Designing an antibody Fv against NHP2-like protein 1

The target is NHP2-like protein 1: MTEADVNPKAYPLADAQLTKTLLDLVQQSCNYKQLRKGANEATKTLNRGISEFIVMAADAEPLEIILHLPLLCEDKNVPYVFVRSKQALGRACGVSRPVIACSVTIKEGSQLKPQIQSVQQSIERLLV

The starting binder, with its heavy chain (HC) and light chain (LC) each numbered sequentially: VH: QVQLVQSGAEVKKPGSSVKVSCKASGYSGKVPTMEWVRQAPGQGLEWMGIILFINGITDYNQRFKGRVTITADESTSTAYMELSSLRSEDTAVYYCARGPNKKPTFLALWGQGTLVTVSS VL: DIVMTQTPLSLSVTPGQPASISCRSSQSLVDDNGKTYLHWYLQKPGQSPQLLIYEASNRASGVPDRFSGSGSGTDFTLKISRVEAEDVGVYYCMQNLLIPRTFGQGTKLEIK

Computed backbone of the complex, before any changes:
């Protein structure tokens, strides 16, 4: 898959290796009940201040329906990243439908904290 | 020393457009956002909109009903605000503003302001 | 849009005396993590606004300790413990919880 097929507004875009790490962590976050699925749910977690990071799908149609999320993430100082496929994100979220955005949420004492922190650092490095 | 430097004062006729520039200088990293705020003479502050430099994503105060367009040139660290279909009530000082270098976005740094006068 | 209401709109203070400015929002500015999206600015005559207090209670760099902010939820206060001549200008509260950002009407502080 080439960068030329992705809307330039879907930035930052995870490479293949980071995408695999993100989707695995999203799936684990779902199992640990630390995941909110959908653009509206992601927005709510950001406004409530309970989001660790946001994952969006670059193939959302139209992409404009999730473009408020990068702005909101900058406001809330929350890492955000795009993966290429809403189908893959949906599968990671444990649903049989596409998911265009999701939020990994804060949970006190979470066993996932080390992996979440590692991913947050990886996302922040994409903006260098 | 981070500074926001705006273009100079303008006098415009009703129905025309104005484009105000705001250059961010003295940054040691990427400039993430720029926001625009105006102030009519003797009045309070009115937020107009925001742009993300990295991907050009914008959002606007709906009070301007699509008359405002904000753009940015990341290579020059310059944001632009264009207000079209000018009316006399658009006479104001227009400010660009942004948050600290890293976080958060609570408008810590302001440009010097650009007076736009709309008169026939 | 979140409505921000300041009181008083004008304040005349003898040098050395305290001053207090109130800001009320139409909805809570505090998120579930305890972060507060309320900030205070001073616009001195002929100048751009300058940040005084961020996140309700934190002084910005270079702001004297006679300025303090407090409050939670929908009610916020800026206090100046001993007003000085350089404190004249218009004080604004601002919220950045939601877009659009909104400001209070301003409080003009004068020395009497």
């Amino acid at each position: 898959m080439t960068e030329a097929d992705v809307n330039p507004k879907a930035y930052p875009l995870a490479d293949a290796q980071l995408t695999k790490t993100l989707l695995d962590l999203v799936q684990q976050s779902c199992n640990y009940k630390q995941l909110r699925k959908g653009a509206n749910e992601a927005t709510k977690t950001l406004n409530r201040g309970i989001s660790e990071f946001i994952v969006m799908a670059a193939d959302a149609e139209p992409l404009e329906i999730i473009l408020h999320l990068p702005l909101l993430c900058e406001d809330k100082n929350v890492p955000y990243v795009f993966v290429r496929s809403k189908q893959a994100l949906g599968r990671a979220c444990g649903v049989s439908r596409p998911v265009i955005a999701c939020s990994v949420t804060i949970k006190e004492g979470s066993q996932l904290k080390p992996q979440i922190q590692s991913v947050q650092q990886s996302i922040e490095r994409l903006l260098v | 020393q981070v500074q926001l430097v705006q273009s100079g004062a303008e006098v415009k006729k009703p129905g025309s457009s104005v484009k105000v520039s705001c250059k961010a200088s003295g940054y040691s990293g990427k400039v993430p956002t720029m926001e625009w705020v105006r102030q009519a003479p003797g009045q309070g502050l009115e937020w107009m909109g925001i742009i993300l430099f990295i991907n050009g994503i914008t959002d606007y105060n709906q009070r301007f009903k699509g008359r405002v367009t904000i753009t940015a040139d990341e290579s020059t660290s310059t944001a632009y605000m264009e207000l079209s279909s000018l009316r006399s009530e658009d006479t104001a000082v227009y400010y660009c503003a942004r948050g600290p270098n890293k976080k958060p976005t609570f408008l810590a740094l302001w440009g010097q302001g650009t007076l736009v006068t709309v008169s026939s | 849009d979140i409505v921000m209401t300041q009181t008083p709109l004008s304040l005349s203070v003898t040098p050395g005396q305290p001053a207090s400015i109130s800001c009320r929002s139409s909805q809570s500015l505090v998120d579930d993590n305890g972060k507060t999206y309320l900030h205070w600015y001073l616009q001195k005559p002929g100048q751009s606004p300058q940040l005084l207090i961020y996140e309700a209670s934190n002084r910005a760099s270079g702001v004297p300790d006679r300025f303090s902010g407090s409050g939670s939820g929908t009610d916020f206060t800026l206090k100046i413990s001993r007003v000085e001549a350089e404190d004249v200008g218009v004080y604004y509260c601002m919220q950045n919880l939601l877009i659009p950002r909104t400001f209070g009407q301003g409080t003009k502080l004068e020395i009497k």

All structures and binding effects described here are computed predictions, not laboratory measurements.

Q: HC I54 rests against target Y11. How does HC I54R affect the thermodynamic favourability of binding?

A: It is predicted to fall sharply, so the starting design remains the baseline, our best so far. No reliable pose emerges. Burying a charge where a hydrophobic side chain sat may be costly in these surroundings.

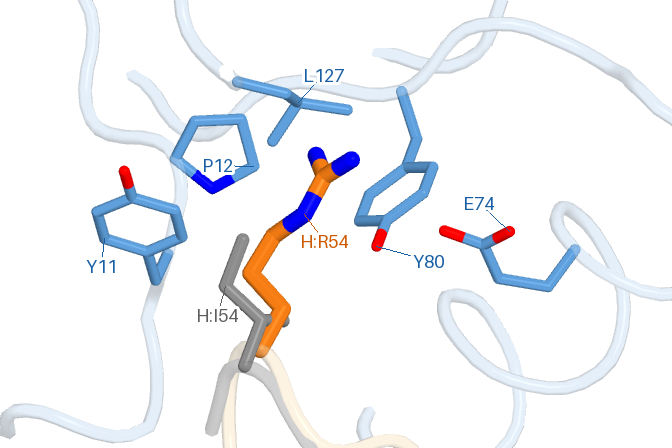
HC I54R overlaid on the baseline pose near target Y11 and E74, with the old side chain gray, the new one orange and target residues blue. Only one of the repeated predictions is pictured each time, with dashes for its possible hydrogen bonds; the text counts only contacts that most of the models share.

Q: HC L52 lies against target P70, L71 and E74, and LC R101 forms a salt bridge with target D75. Would you expect HC L52R with LC R101Y to loosen the binder's hold?

A: Yes, the predicted hold loosens greatly, and the binder cannot be placed with confidence. Losing either the hydrophobic fit or the charge pair could be responsible.

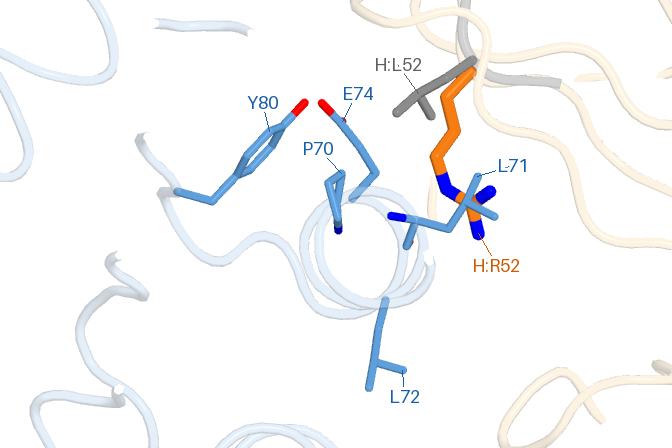
HC L52R overlaid on the baseline pose near target P70, L71 and E74.

Q: HC T105 hydrogen-bonds to target D75, and HC I54 touches target Y11. Does HC I54R with HC T105S weaken or strengthen the association?

A: It weakens the modelled association severely, leaving the pose uncertain. The arginine does this alone, so we learn little about serine.

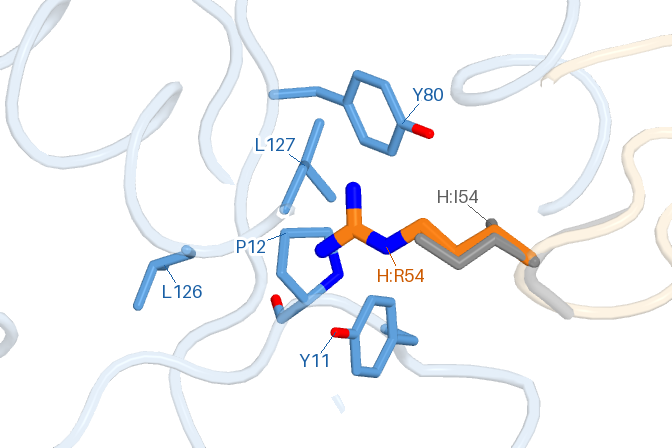
HC I54R overlaid on the baseline pose near target Y11 and Y80.

Q: HC K30 grazes target Y11, L127 and V128, while LC L98 brushes target N47. How do HC K30S and LC L98G alter the interaction?

A: They leave the predicted interaction about the same, and neither is kept. Neither new residue makes a lasting contact, though HC N55 gains a hydrogen bond to the backbone of target Y11. The trimmed side chains probably contribute little here.

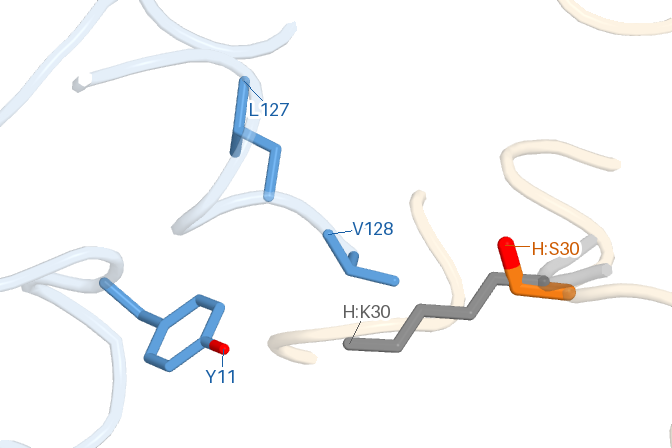
HC K30S beside target Y11, L127 and V128.

Q: HC K102, in CDR-H3, has no stable contact with the target. Does HC K102R leave the target bound more firmly than the baseline does?

A: Yes, more firmly in the prediction, and this becomes the baseline. HC R102 forms a salt bridge with target E74 and leans on target L127. The charge is unchanged, so arginine's longer reach and broad, flat tip likely make the difference.

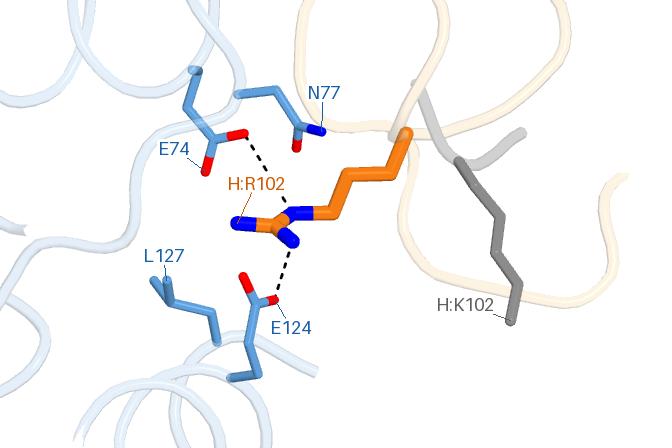
HC K102R beside target E74 and L127.

Q: In this baseline, HC I54 still meets target Y11. What does HC I54R now do to the favourability of binding?

A: Computed favourability drops steeply, with no dependable pose. The added salt bridge apparently cannot offset this swap.

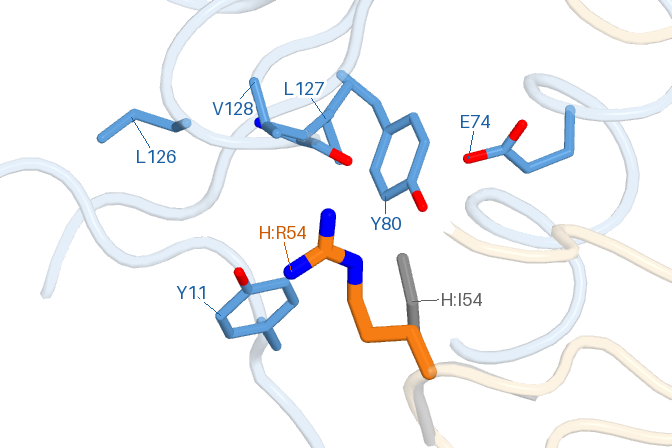
HC I54R overlaid on the baseline pose near target Y11, E74 and L127.

Q: HC R102 engages target E74 and L127. LC D32 lies against target R48, making a salt bridge and a backbone-to-backbone hydrogen bond. Would you expect HC R102G with LC D32I to loosen the hold?

A: Yes, the modelled hold is far looser. HC G102 has no steady partner, while LC I32 keeps the backbone bond and touches target I50. Elsewhere, HC N55 and HC T105 lose contacts as HC D59 and LC N33 gain them. Removing two salt bridges is the likely cost, though their shares cannot be separated.

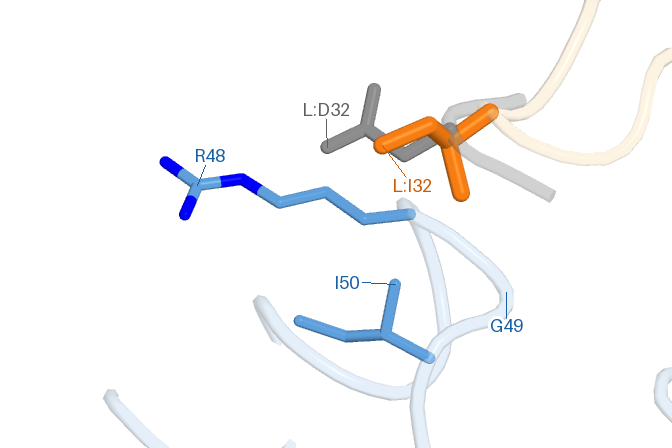
LC D32I beside target R48, G49 and I50.

Q: In CDR-H2, HC I54 sits on target Y11, and HC D59 only skims target L71. Does HC I54R with HC D59L weaken or strengthen the association?

A: It strengthens the predicted association, and both swaps enter the baseline. HC R54 lies against target Y11 and HC L59 against target L71, although HC E35 now sits near the like charge of target D75. Since HC I54R alone fares badly on the same background, HC D59L accounts for the turnaround. Leucine probably suits this hydrophobic patch better than aspartate, which is costly to strip of water. Whether the arginine adds anything is unknown.

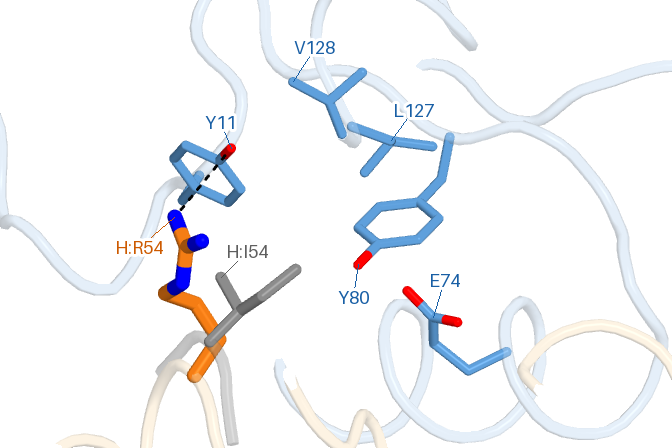
HC I54R beside target Y11, E74 and L127.

Q: HC S28, in CDR-H1, makes no persistent target contact. How does HC S28T alter the interaction?

A: The computed interaction is essentially unaltered, and the baseline stays. Threonine finds no partner either, so its extra methyl presumably has nothing to act on.

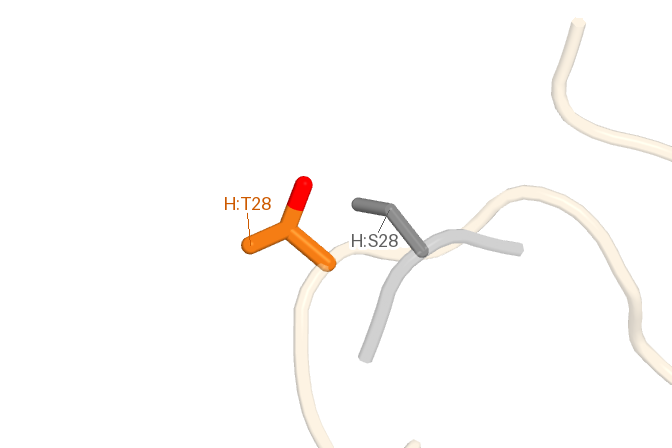
HC S28T, with no target residue near enough to draw.

Q: HC G56, in CDR-H2, has no regular partner on the target. Does HC G56D leave the target bound more firmly?

A: No, about as firmly in the model, so it is not kept. HC D56 gains a salt bridge and a backbone hydrogen bond with target K9, while HC N55 shifts from target K9 to target Y11. HC E35 also moves clear of target D75. These seemingly helpful changes do not explain the flat result.

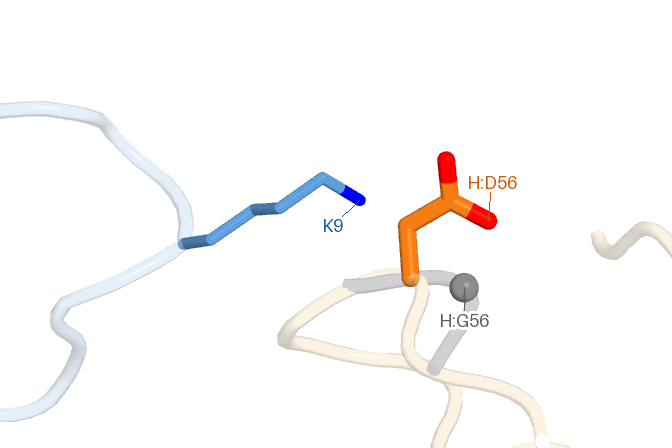
HC G56D beside target K9.

Q: HC L59 covers target L71, and HC T105 touches target D75 and hydrogen-bonds to its backbone. How do HC L59D and HC T105S affect the favourability of binding?

A: It is predicted to go down a long way. The binder adopts a different pose, with HC D59 paired to target R125 and HC S105 just reaching target Y11 and L127. Losing the leucine is the likelier cause, since every design combining HC R54 with HC D59 has done poorly.

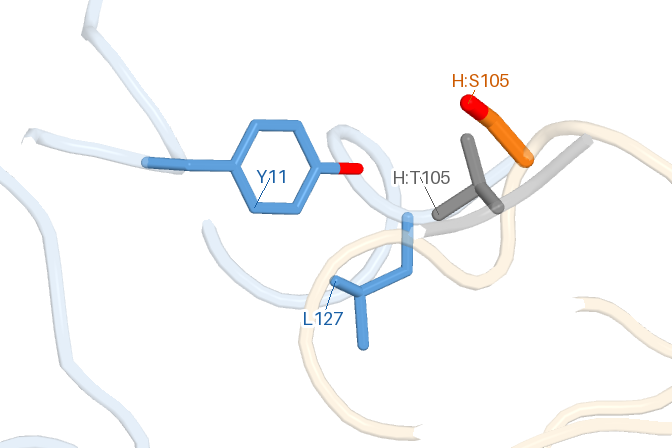
HC T105S near target Y11 and L127, with the old binder overlaid on the new pose.

Q: HC L52 contacts target P70, L71 and E74, and LC D31 fits against target R48 and G49. Would you expect HC L52V with LC D31W to loosen the hold?

A: Yes, the predicted hold loosens drastically, with no trustworthy pose. Valine may fall short of the target helix, tryptophan may crowd its neighbours, or both.

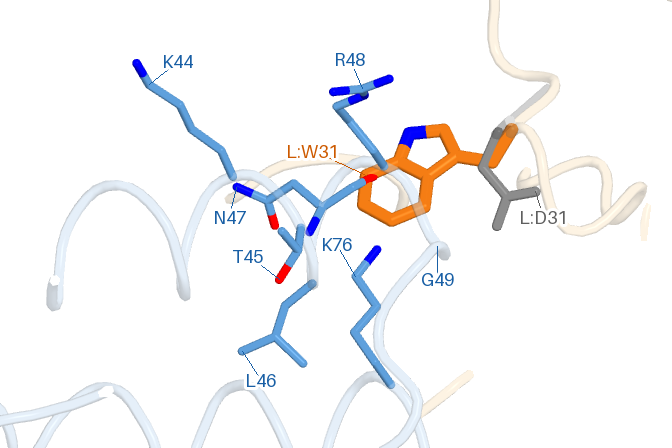
LC D31W overlaid on the baseline pose near target R48 and G49.

Q: HC T105 contacts target D75 and bonds to its backbone, while LC N33 lightly touches target R48, G49 and I106. Does HC T105S with LC N33R weaken or strengthen the association?

A: It does neither appreciably in the prediction, and the baseline stands. HC S105 hydrogen-bonds to target D75, and LC R33 settles against target I106. Serine seems tolerable here, perhaps because it keeps the hydroxyl, though opposing effects could be cancelling.

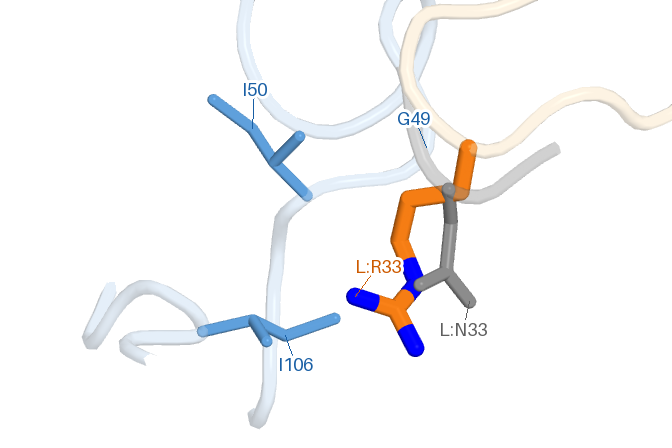
LC N33R beside target G49, I50 and I106.

Q: HC P104, in CDR-H3, lacks a steady target contact, and LC N33 skims target R48, G49 and I106. How do HC P104R and LC N33R alter the interaction?

A: The predicted interaction is enhanced, and both swaps join the baseline. LC R33 again meets target I106, while HC R104 finds no stable partner. HC E35 no longer sits close to target D75, but that is also true of the previous design, so the contacts do not explain the gain. Replacing proline might let the loop settle better, though neither swap is tested alone.

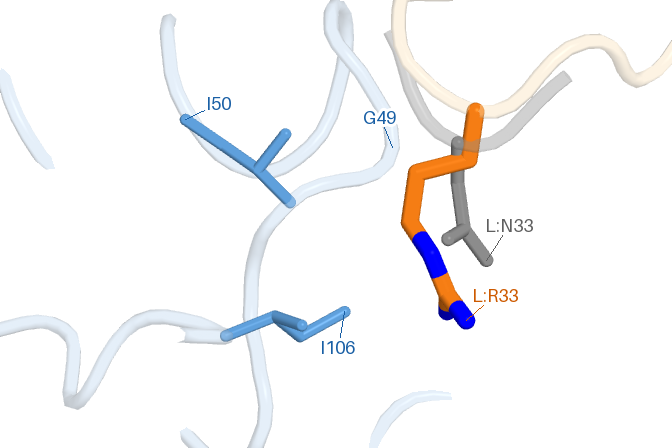
LC N33R near target G49, I50 and I106.

Q: LC Y37 just reaches target K76, and LC I99 grazes target L72 and D75. Does LC Y37W with LC I99L leave the target bound more firmly?

A: No, less firmly by prediction. LC W37 presses on target K76, while LC L99 makes no consistent contact. The larger ring or the altered branching may disturb how the LC loops fit.

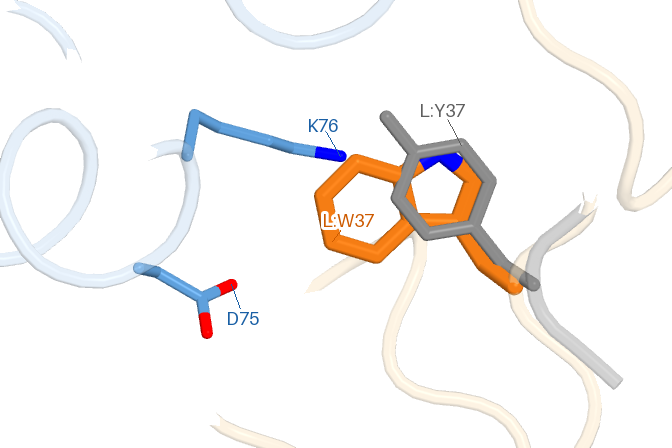
LC Y37W beside target D75 and K76.

Q: LC L97, in CDR-L3, hydrogen-bonds through its backbone to target K76. How does LC L97W affect the favourability of binding?

A: It goes down in the model. LC W97 keeps that bond and touches target N47, and HC R54 and HC I57 gain contacts. However, LC L98 loses target N47, and HC T105 loses its bond to the backbone of target D75. The bulky ring may nudge the binder into a poorer fit.

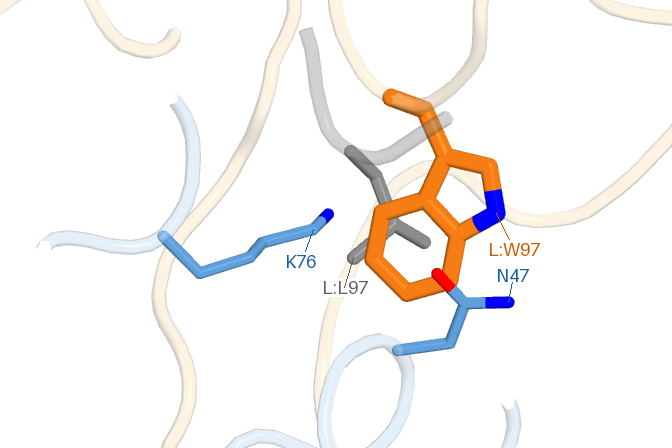
LC L97W beside target N47 and K76.

The best design carries HC I54R, D59L, K102R and P104R with LC N33R. It is predicted to bind far better than the start, with a confidently modelled interface: VH: QVQLVQSGAEVKKPGSSVKVSCKASGYSGKVPTMEWVRQAPGQGLEWMGIILFRNGITLYNQRFKGRVTITADESTSTAYMELSSLRSEDTAVYYCARGPNRKRTFLALWGQGTLVTVSS VL: DIVMTQTPLSLSVTPGQPASISCRSSQSLVDDRGKTYLHWYLQKPGQSPQLLIYEASNRASGVPDRFSGSGSGTDFTLKISRVEAEDVGVYYCMQNLLIPRTFGQGTKLEIK

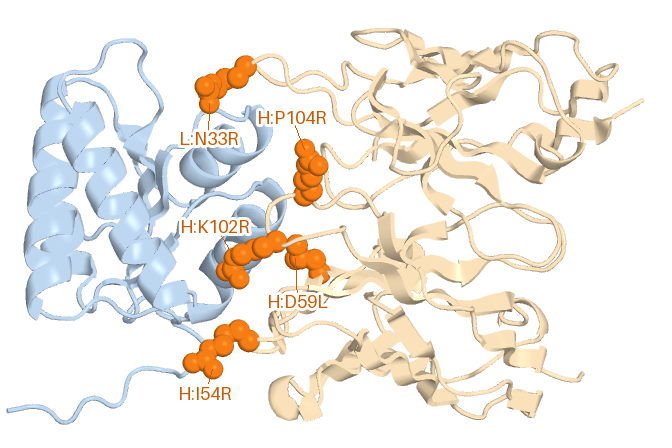
The whole final complex, with the target pale blue, the binder pale orange and side chains that differ from the start as orange spheres.

What, then, does this target want? The predictions favour hydrophobic side chains at HC 50, 52, 57 and 59, covering the helical patch of target L67, P70 and L71. Around it they favour complementary charges: HC R102 for target E74, LC R101 for target D75 and LC D32 for target R48. A small hydroxyl side chain at HC 105 meets target D75, and the backbone of LC L97 bonds to target K76. LC R33, against target I106, is favoured in combination with HC R104.

The predictions disfavour arginine at HC 54 while HC 59 is aspartate, and tryptophan at LC 97. Designs that replace HC L52, remove the salt bridges or put tryptophan at LC 31 or 37 also fare worse, though that evidence comes only from paired swaps. Extra contacts alone do not guarantee firmer predicted binding.